# An antibody against a helical surface of a phosphodiesterase

An arginine projects from a helix of the target, a phosphodiesterase from the Telluria group, and meets a glutamate, a tyrosine and a leucine of the starting antibody Fv. Small residues surround it, and a second helix presents a run of charged side chains.

Target sequence: MRLSLHCVGGFTGPAGAQTRDVDVDSLPAAKGTRVRGLVQALDLAQLPPTLLKPRPQSWDFTYTLTIDDGTPRQVRFHLDAAPPALRELVEFIERT

Starting design: VH: QVQLVQSGAEVKKPGASVKVSCKAFGYTFTRHYTHWVRQAPGQGLEWVGWIMPFNGETNYAQKFQGRVTMTRDTSISTAYMELSRLRSDDTAVYYCARERYDTLDLDIWGQGTMVTVSS VL: DIQMTQSPSSVSASVGDRVTIACRASESIGDDVNWYQQRPGKAPQLLIYAASELHSGVPSRFSGSGSGTDFTLTINSLQPEDFATYYCQQYLSLSFTFGGGTKLEIK

The two are predicted to dock like this:
Amino acid sequence: MRLSLHCVGGFTGPAGAQTRDVDVDSLPAAKGTRVRGLVQALDLAQLPPTLLKPRPQSWDFTYTLTIDDGTPRQVRFHLDAAPPALRELVEFIERT
Amino acid sequence: QVQLVQSGAEVKKPGASVKVSCKAFGYTFTRHYTHWVRQAPGQGLEWVGWIMPFNGETNYAQKFQGRVTMTRDTSISTAYMELSRLRSDDTAVYYCARERYDTLDLDIWGQGTMVTVSS
Amino acid sequence: DIQMTQSPSSVSASVGDRVTIACRASESIGDDVNWYQQRPGKAPQLLIYAASELHSGVPSRFSGSGSGTDFTLTINSLQPEDFATYYCQQYLSLSFTFGGGTKLEIK
Repeated sequence: MRLSLHCVGGFTGPAGAQTRDVDVDSLPAAKGTRVRGLVQALDLAQLPPTLLKPRPQSWDFTYTLTIDDGTPRQVRFHLDAAPPALRELVEFIERT
Repeated sequence: QVQLVQSGAEVKKPGASVKVSCKAFGYTFTRHYTHWVRQAPGQGLEWVGWIMPFNGETNYAQKFQGRVTMTRDTSISTAYMELSRLRSDDTAVYYCARERYDTLDLDIWGQGTMVTVSS
Repeated sequence: DIQMTQSPSSVSASVGDRVTIACRASESIGDDVNWYQQRPGKAPQLLIYAASELHSGVPSRFSGSGSGTDFTLTINSLQPEDFATYYCQQYLSLSFTFGGGTKLEIK
């Protein structure tokens, strides 16, 4: 399972875009279990492909998370519009 | 205030079962793994297992496989640990603890529940 | 399971002393080590996570170091409230394990 988190926006716009990639199968077993549990929670929630605020602010970051375990799927979102499991997964990826 | 509050002390006979409860306050119970850790009198800490309250998934230390069952009731933010076929060497204080979801450490502990197994 | 071996099992020291407690893992665990303090009759409390990161509210006289298999907890200028038992704990594997503990006593 591979995760790719692309982040763009805030004051820097596209020029400040960042991408983080995580190979879940290379994580320690305890951490890998936590990440897979969060992905399961997201899949059960059956999220739409976009979760955007109705009135985004100029400082809002737009995230795109790609989950690839052989069936690639993607969600584009603002953190303030994301469910808890998605926010937690962003935090995990950003700390890795 | 973030805290874990456990059920009271238990006295059991060998061969019985015990069920200890751990109620969470001040945080989102379903976002954190809950661990159980025991300590026999005068002894060190021994990890028993964890439960993820969101989905009920568990993992038990090999020593307790087949004797321990961890459950939860998310409607009352409560975790449970049941230990069956008790023996005298199960006499211990049983703690529940919250795992921080991003650092995997046990930052909040319950007050402990003394379980005494004697004939 | 990954075994965690602490040494010494007990140490006697005086207020103001520098104390070092060792923990060794049976295999390389990177920095996936936590340290806990347990005062008599109390639940354990988190001191250090990720081998060297001080938990919020922990005095700066506590420090952790190490990587791989060998880890240390150091207390600089021991205070009366530091007389307790200290545990290391690994979280690399699916099953967590604690060290046997080090009891720190007043000399």

All structures and effects on binding described here are computed predictions, not laboratory measurements. Antibody residues are marked heavy or light and numbered sequentially along each chain; unmarked residues belong to the target. Each mutant is made from and compared with the reference, the best design so far.

## The heavy-chain CDR-H1 and CDR-H2 loops

Heavy R31 rests against P84 and forms a salt bridge with E88, while light S93 grazes A30. What follows from changing R to E at heavy position 31 and S to D at light position 93?

Predicted affinity falls, and the starting design remains the reference. The mutant cannot be placed reliably on the target. A glutamate facing E88 would plausibly turn attraction into repulsion, though the light-chain change may also contribute.

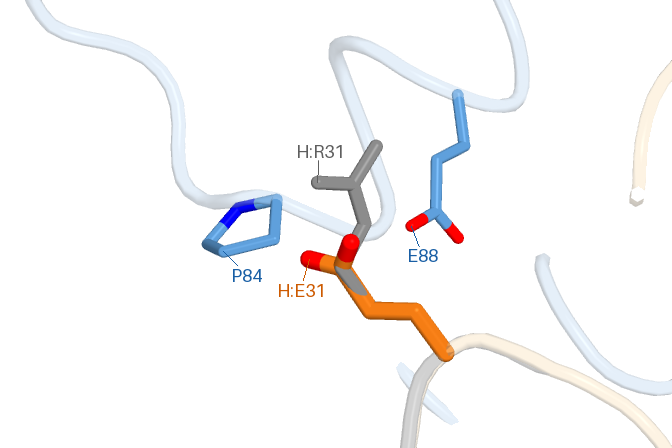
R to E at heavy 31 is overlaid on the earlier pose near P84 and E88, with the old side chain gray, the new one orange and target residues blue. The close-ups each come from a single predicted structure, whose polar contacts are dashed; the text follows the consensus of the predictions, so the two can differ.

Heavy F54 lies against A41. How does F to W at heavy position 54 fare?

It ranks worse and is dropped. No dependable binding geometry emerges, so it is only an inference that the larger indole fits poorly against this helix.

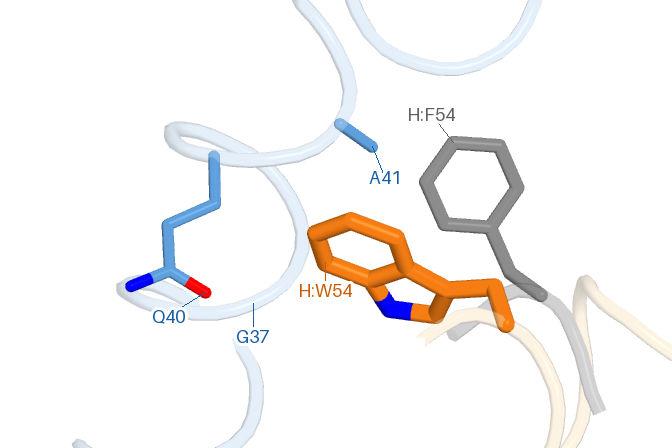
F to W at heavy 54 is shown with G37, Q40 and A41.

## The light-chain edge around P28

Light L92 contacts P28 and shares a backbone hydrogen bond with A30. What does L to W at light position 92 do?

Predicted affinity rises, and this mutant becomes the reference. Light W92 keeps both contacts and adds a backbone hydrogen bond with A29. Aromatic faces stack well on proline, which may settle the two backbones together.

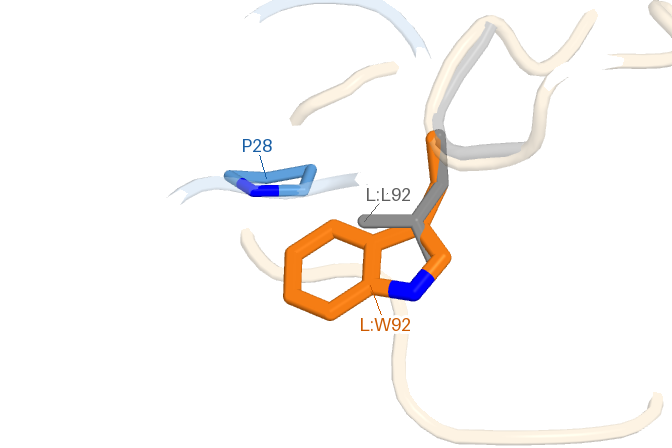
L to W at light 92 is shown beside P28.

Light W92 now touches P28, A29 and A30, and light L94 leans on A29. What happens with W to T at light position 92 and L to H at light position 94?

The mutant ranks far worse and is discarded. Its placement is uncertain. Threonine would cover less of the proline, and histidine would bring polarity to a nonpolar contact, but their effects cannot be separated.

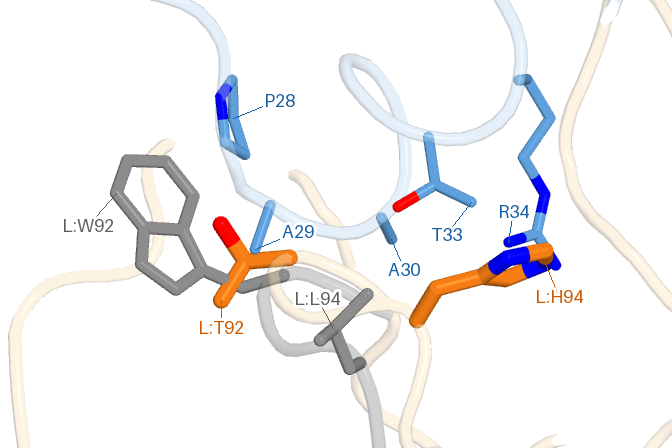
W to T at light 92 and L to H at light 94 are overlaid on the earlier pose near P28, A29, A30, T33 and R34.

How does W to Y at light position 92, changing only the ring against P28, compare?

The two are level by the score, so tryptophan stays. Tyrosine retains the P28 contact and the A30 backbone bond, while the A29 bond and the contact of heavy W50 with T33 disappear. Either aromatic ring seems adequate over the proline.

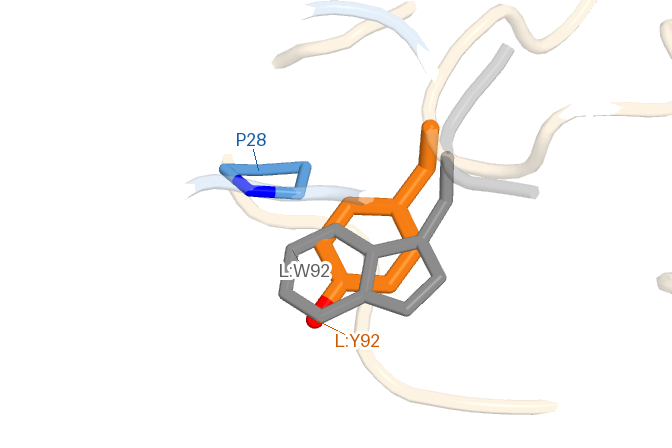
W to Y at light 92 is shown beside P28.

## CDR-H3 and its neighbours across the helices

Heavy T103 brushes R95, and light Y91 only skims A30 and K31. What comes of T to A at heavy position 103 with Y to R at light position 91?

Predicted affinity is about unchanged, and neither change is kept. Heavy A103 has no persistent contact, and light R91 sits near the similarly charged K31. Heavy R31 loses its salt bridge, heavy Y101 leaves E91, and heavy D102 approaches the acidic E88. These shifts look unfavorable and do not explain the tie.

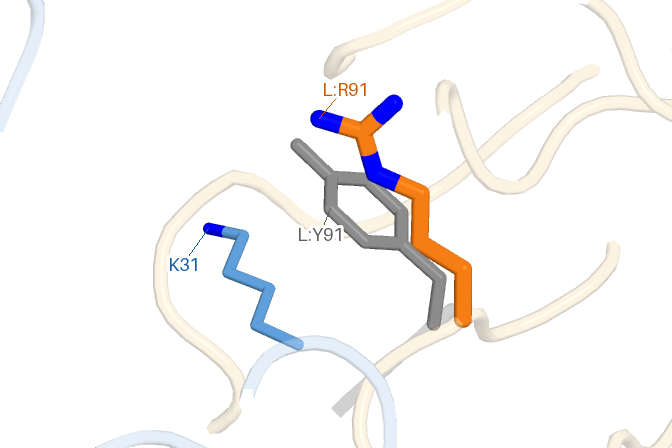
Y to R at light 91 is shown beside K31.

Heavy Y101 lies against E88 and E91 and hydrogen-bonds to the latter; light S93 still grazes A30. What is the effect of Y to V at heavy position 101 with S to Y at light position 93?

This mutant is far inferior by the score, and the reference stands. No trustworthy complex is predicted. The cause could be the lost tyrosine contacts, crowding at light 93, or both.

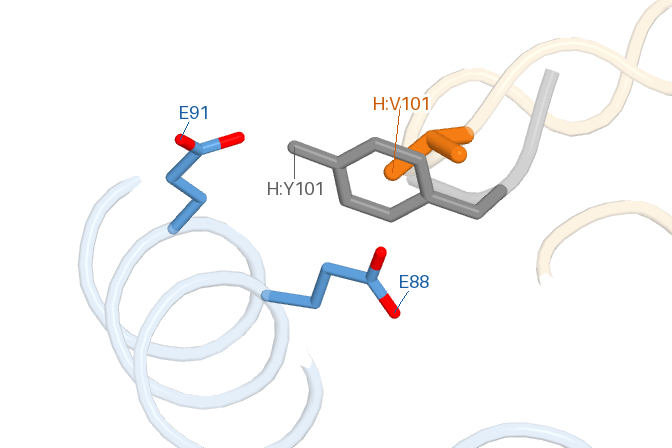
Y to V at heavy 101 is overlaid on the earlier pose near E88 and E91.

Heavy D102 rests on R95 and forms a salt bridge with it, while lying close to the acidic E91. Where does D to V at heavy position 102 rank?

It ranks far better and becomes the reference. Valine nestles against E91, F92 and R95, although heavy Y101 loses its contacts with E91. Relief of charge repulsion, together with nonpolar contact at F92, probably outweighs the salt bridge. A helix rich in charges can still offer a surface suited to a hydrophobic side chain.

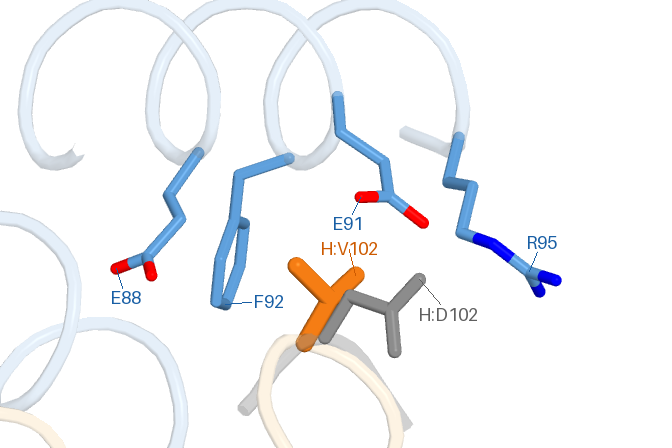
D to V at heavy 102 is shown with E88, E91, F92 and R95.

Heavy L104 now spans A30, K31, R34 and F92, and light L94 meets A29. What results from L to V at heavy position 104 and L to S at light position 94?

Predicted affinity falls, so both leucines stay. Heavy V104 reaches only R34, and light S94 scarcely meets A29 and A30. Heavy Y101 gains contact with R34, including a hydrogen bond to its backbone, and heavy V102 reaches E88. These gains apparently fail to repay the nonpolar surface lost by shortening both side chains.

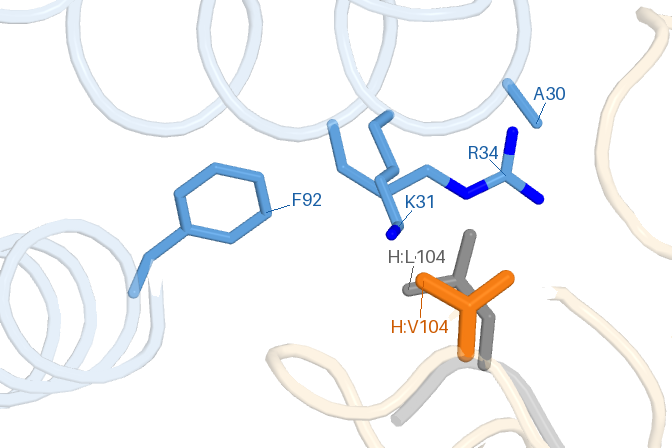
L to V at heavy 104 is shown with A30, K31, R34 and F92.

Heavy M52 has no lasting target contact, while heavy Y101 now touches and hydrogen-bonds to E88. How do M to Y at heavy position 52 and Y to V at heavy position 101 fare together?

The mutant is superior by the score, and both changes enter the reference. Heavy Y52 covers G37, where the absence of a side chain leaves room for a ring, and heavy V101 stays against E88 without the hydrogen bond. Heavy F54 adds contact with Q40, heavy V102 with E88, and light L94 with T33.

Filling the space over glycine is a plausible benefit, but neither change is tested alone. Heavy V101 also appeared in a mutant that ranked far worse, so that result may reflect its partner change or its different surroundings.

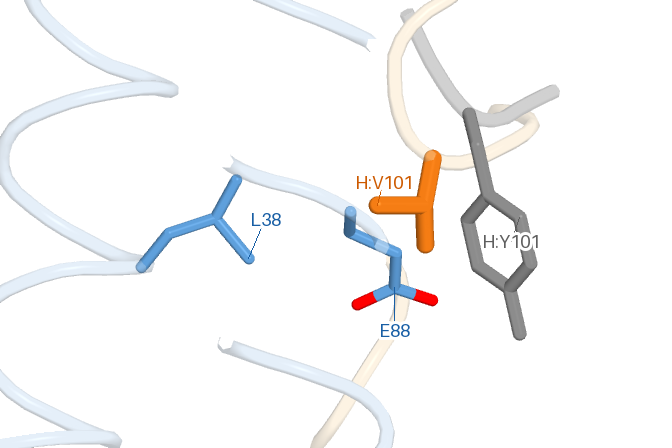
Y to V at heavy 101 is shown with L38 and E88.

## Around R34, K31 and the rim

Heavy W50 sits against T33. What does W to Y at heavy position 50 do?

It ranks about the same, and tryptophan is retained. Tyrosine contacts R34 instead, apparently trading one helix contact for another of similar value.

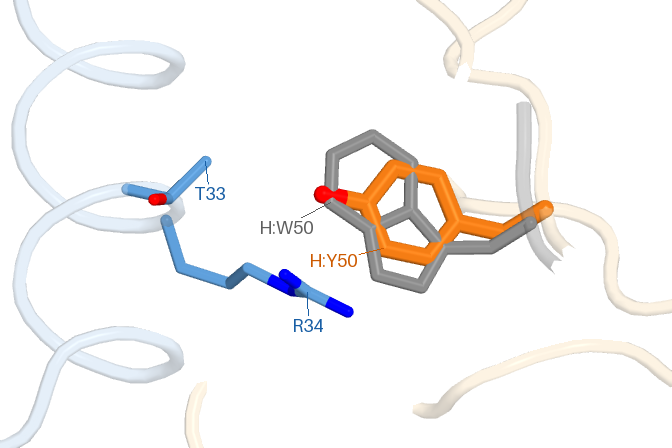
W to Y at heavy 50 is shown with T33 and R34.

Light Y91 makes glancing contact with A30 and K31. How does Y to H at light position 91 compare?

Predicted affinity holds steady, and the reference is unchanged. Histidine skims the same residues. Together with the earlier tie involving arginine, this suggests a tolerant position.

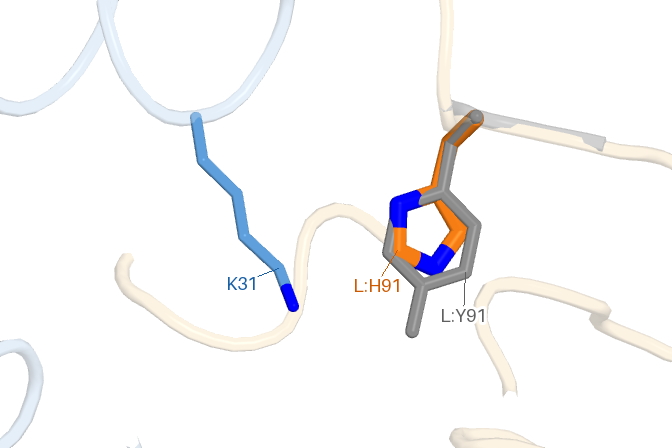
Y to H at light 91 is shown beside K31.

Heavy R31 touches P84 and pairs with the charge of E88, while heavy Y33 lies along R34. What follows from R to H at heavy position 31 and Y to N at heavy position 33?

The pair ranks worse and is not kept. Heavy H31 contacts A85 and E88, hydrogen-bonding to the latter, and heavy N33 still touches R34. Heavy Y52 gains a hydrogen bond to the G37 backbone, heavy E99 lies against R34 and heavy V101 reaches L38, but heavy F54 loses a contact with L44. The new contacts probably do not make up for the missing salt bridge, the missing ring, or both.

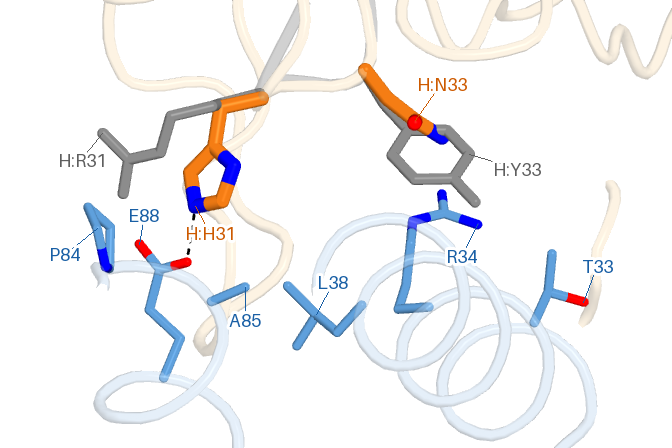
R to H at heavy 31 and Y to N at heavy 33 are shown with T33, R34, L38, P84, A85 and E88.

Heavy T103 just reaches R95. What happens with T to W at heavy position 103?

The mutant is comparable by the score, so threonine stays. Tryptophan lies on R95 and hydrogen-bonds to E91. Heavy V102 gains contact with R95, including a bond from its own backbone, and heavy Y52 bonds to the G37 backbone, while heavy F54 loses L44. The added contacts bring no clear predicted gain, perhaps because exposed polar groups are served equally well by water.

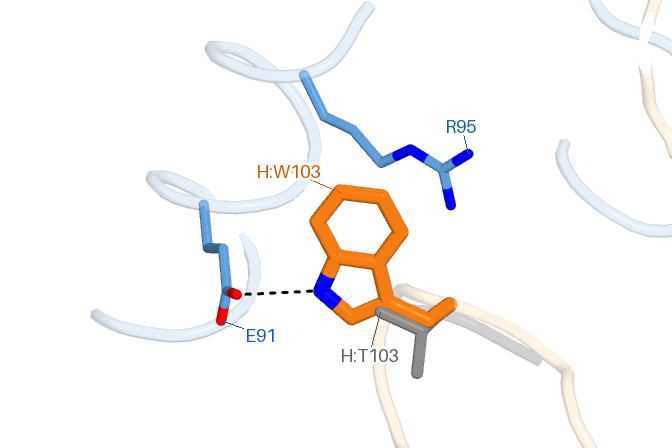
T to W at heavy 103 is shown with E91 and R95.

Light L94 rests on A29 and T33. Where does L to I at light position 94 rank?

It ranks alongside the reference, which keeps its leucine. Isoleucine touches A29, A30 and T33 only lightly, but its similar size and nonpolar character seem sufficient.

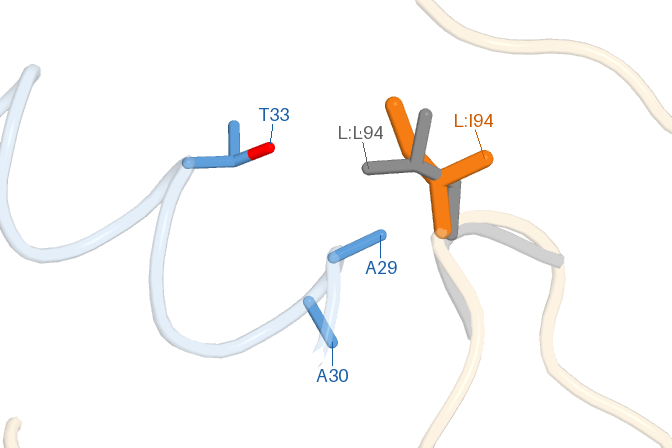
L to I at light 94 is shown with A29, A30 and T33.

Heavy E99 forms a salt bridge with R34, as light D32 does with K31. What comes of E to Q at heavy position 99 and D to Y at light position 32?

Predicted affinity falls sharply, and both acids are retained. The mutant has no reliable position on the target. Removing both charge partners of this basic patch is the likely cause, though the share of each change, including the bulk of tyrosine, is unknown.

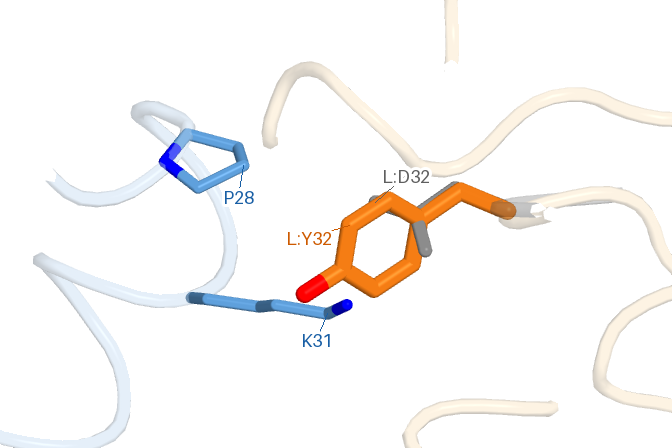
D to Y at light 32 is overlaid on the earlier pose near P28 and K31.

## The whole interface

The best design ranks far better than the start and has a confidently predicted interface. It carries L to W at light position 92, M to Y at heavy position 52, Y to V at heavy position 101 and D to V at heavy position 102.

Final design: VH: QVQLVQSGAEVKKPGASVKVSCKAFGYTFTRHYTHWVRQAPGQGLEWVGWIYPFNGETNYAQKFQGRVTMTRDTSISTAYMELSRLRSDDTAVYYCARERVVTLDLDIWGQGTMVTVSS VL: DIQMTQSPSSVSASVGDRVTIACRASESIGDDVNWYQQRPGKAPQLLIYAASELHSGVPSRFSGSGSGTDFTLTINSLQPEDFATYYCQQYWSLSFTFGGGTKLEIK

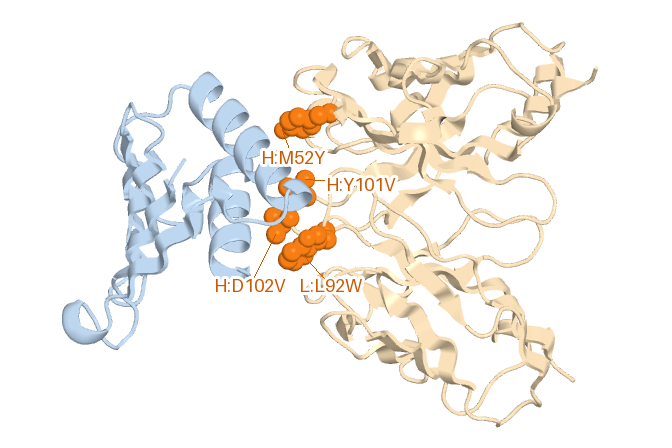
The final complex shows the target in pale blue and the binder in pale orange, with side chains that differ from the start as orange spheres.

The predictions favor a nonpolar centre flanked by matched charges. Heavy V102 meets F92 and its neighbours, and heavy L104 covers A30, K31 and R34. Acids at heavy 99 and light 32 pair with R34 and K31, while arginine at heavy 31 pairs with E88. Aromatic rings suit the remaining surface: tryptophan or tyrosine at light 92 over P28, tyrosine at heavy 33 along R34, and phenylalanine at heavy 54 against A41. Tyrosine at heavy 52 over G37 is favored together with valine at heavy 101, and leucine or isoleucine serves at light 94.

Heavy 50, heavy 103 and light 91 tolerate the alternatives tried. The predictions disfavor aspartate at heavy 102 and tryptophan at heavy 54. On the evidence of paired changes only, they also argue against removing the flanking salt bridges, shrinking heavy 33, heavy 104 or light 92, making light 94 polar, and placing an acidic or bulky side chain at light 93.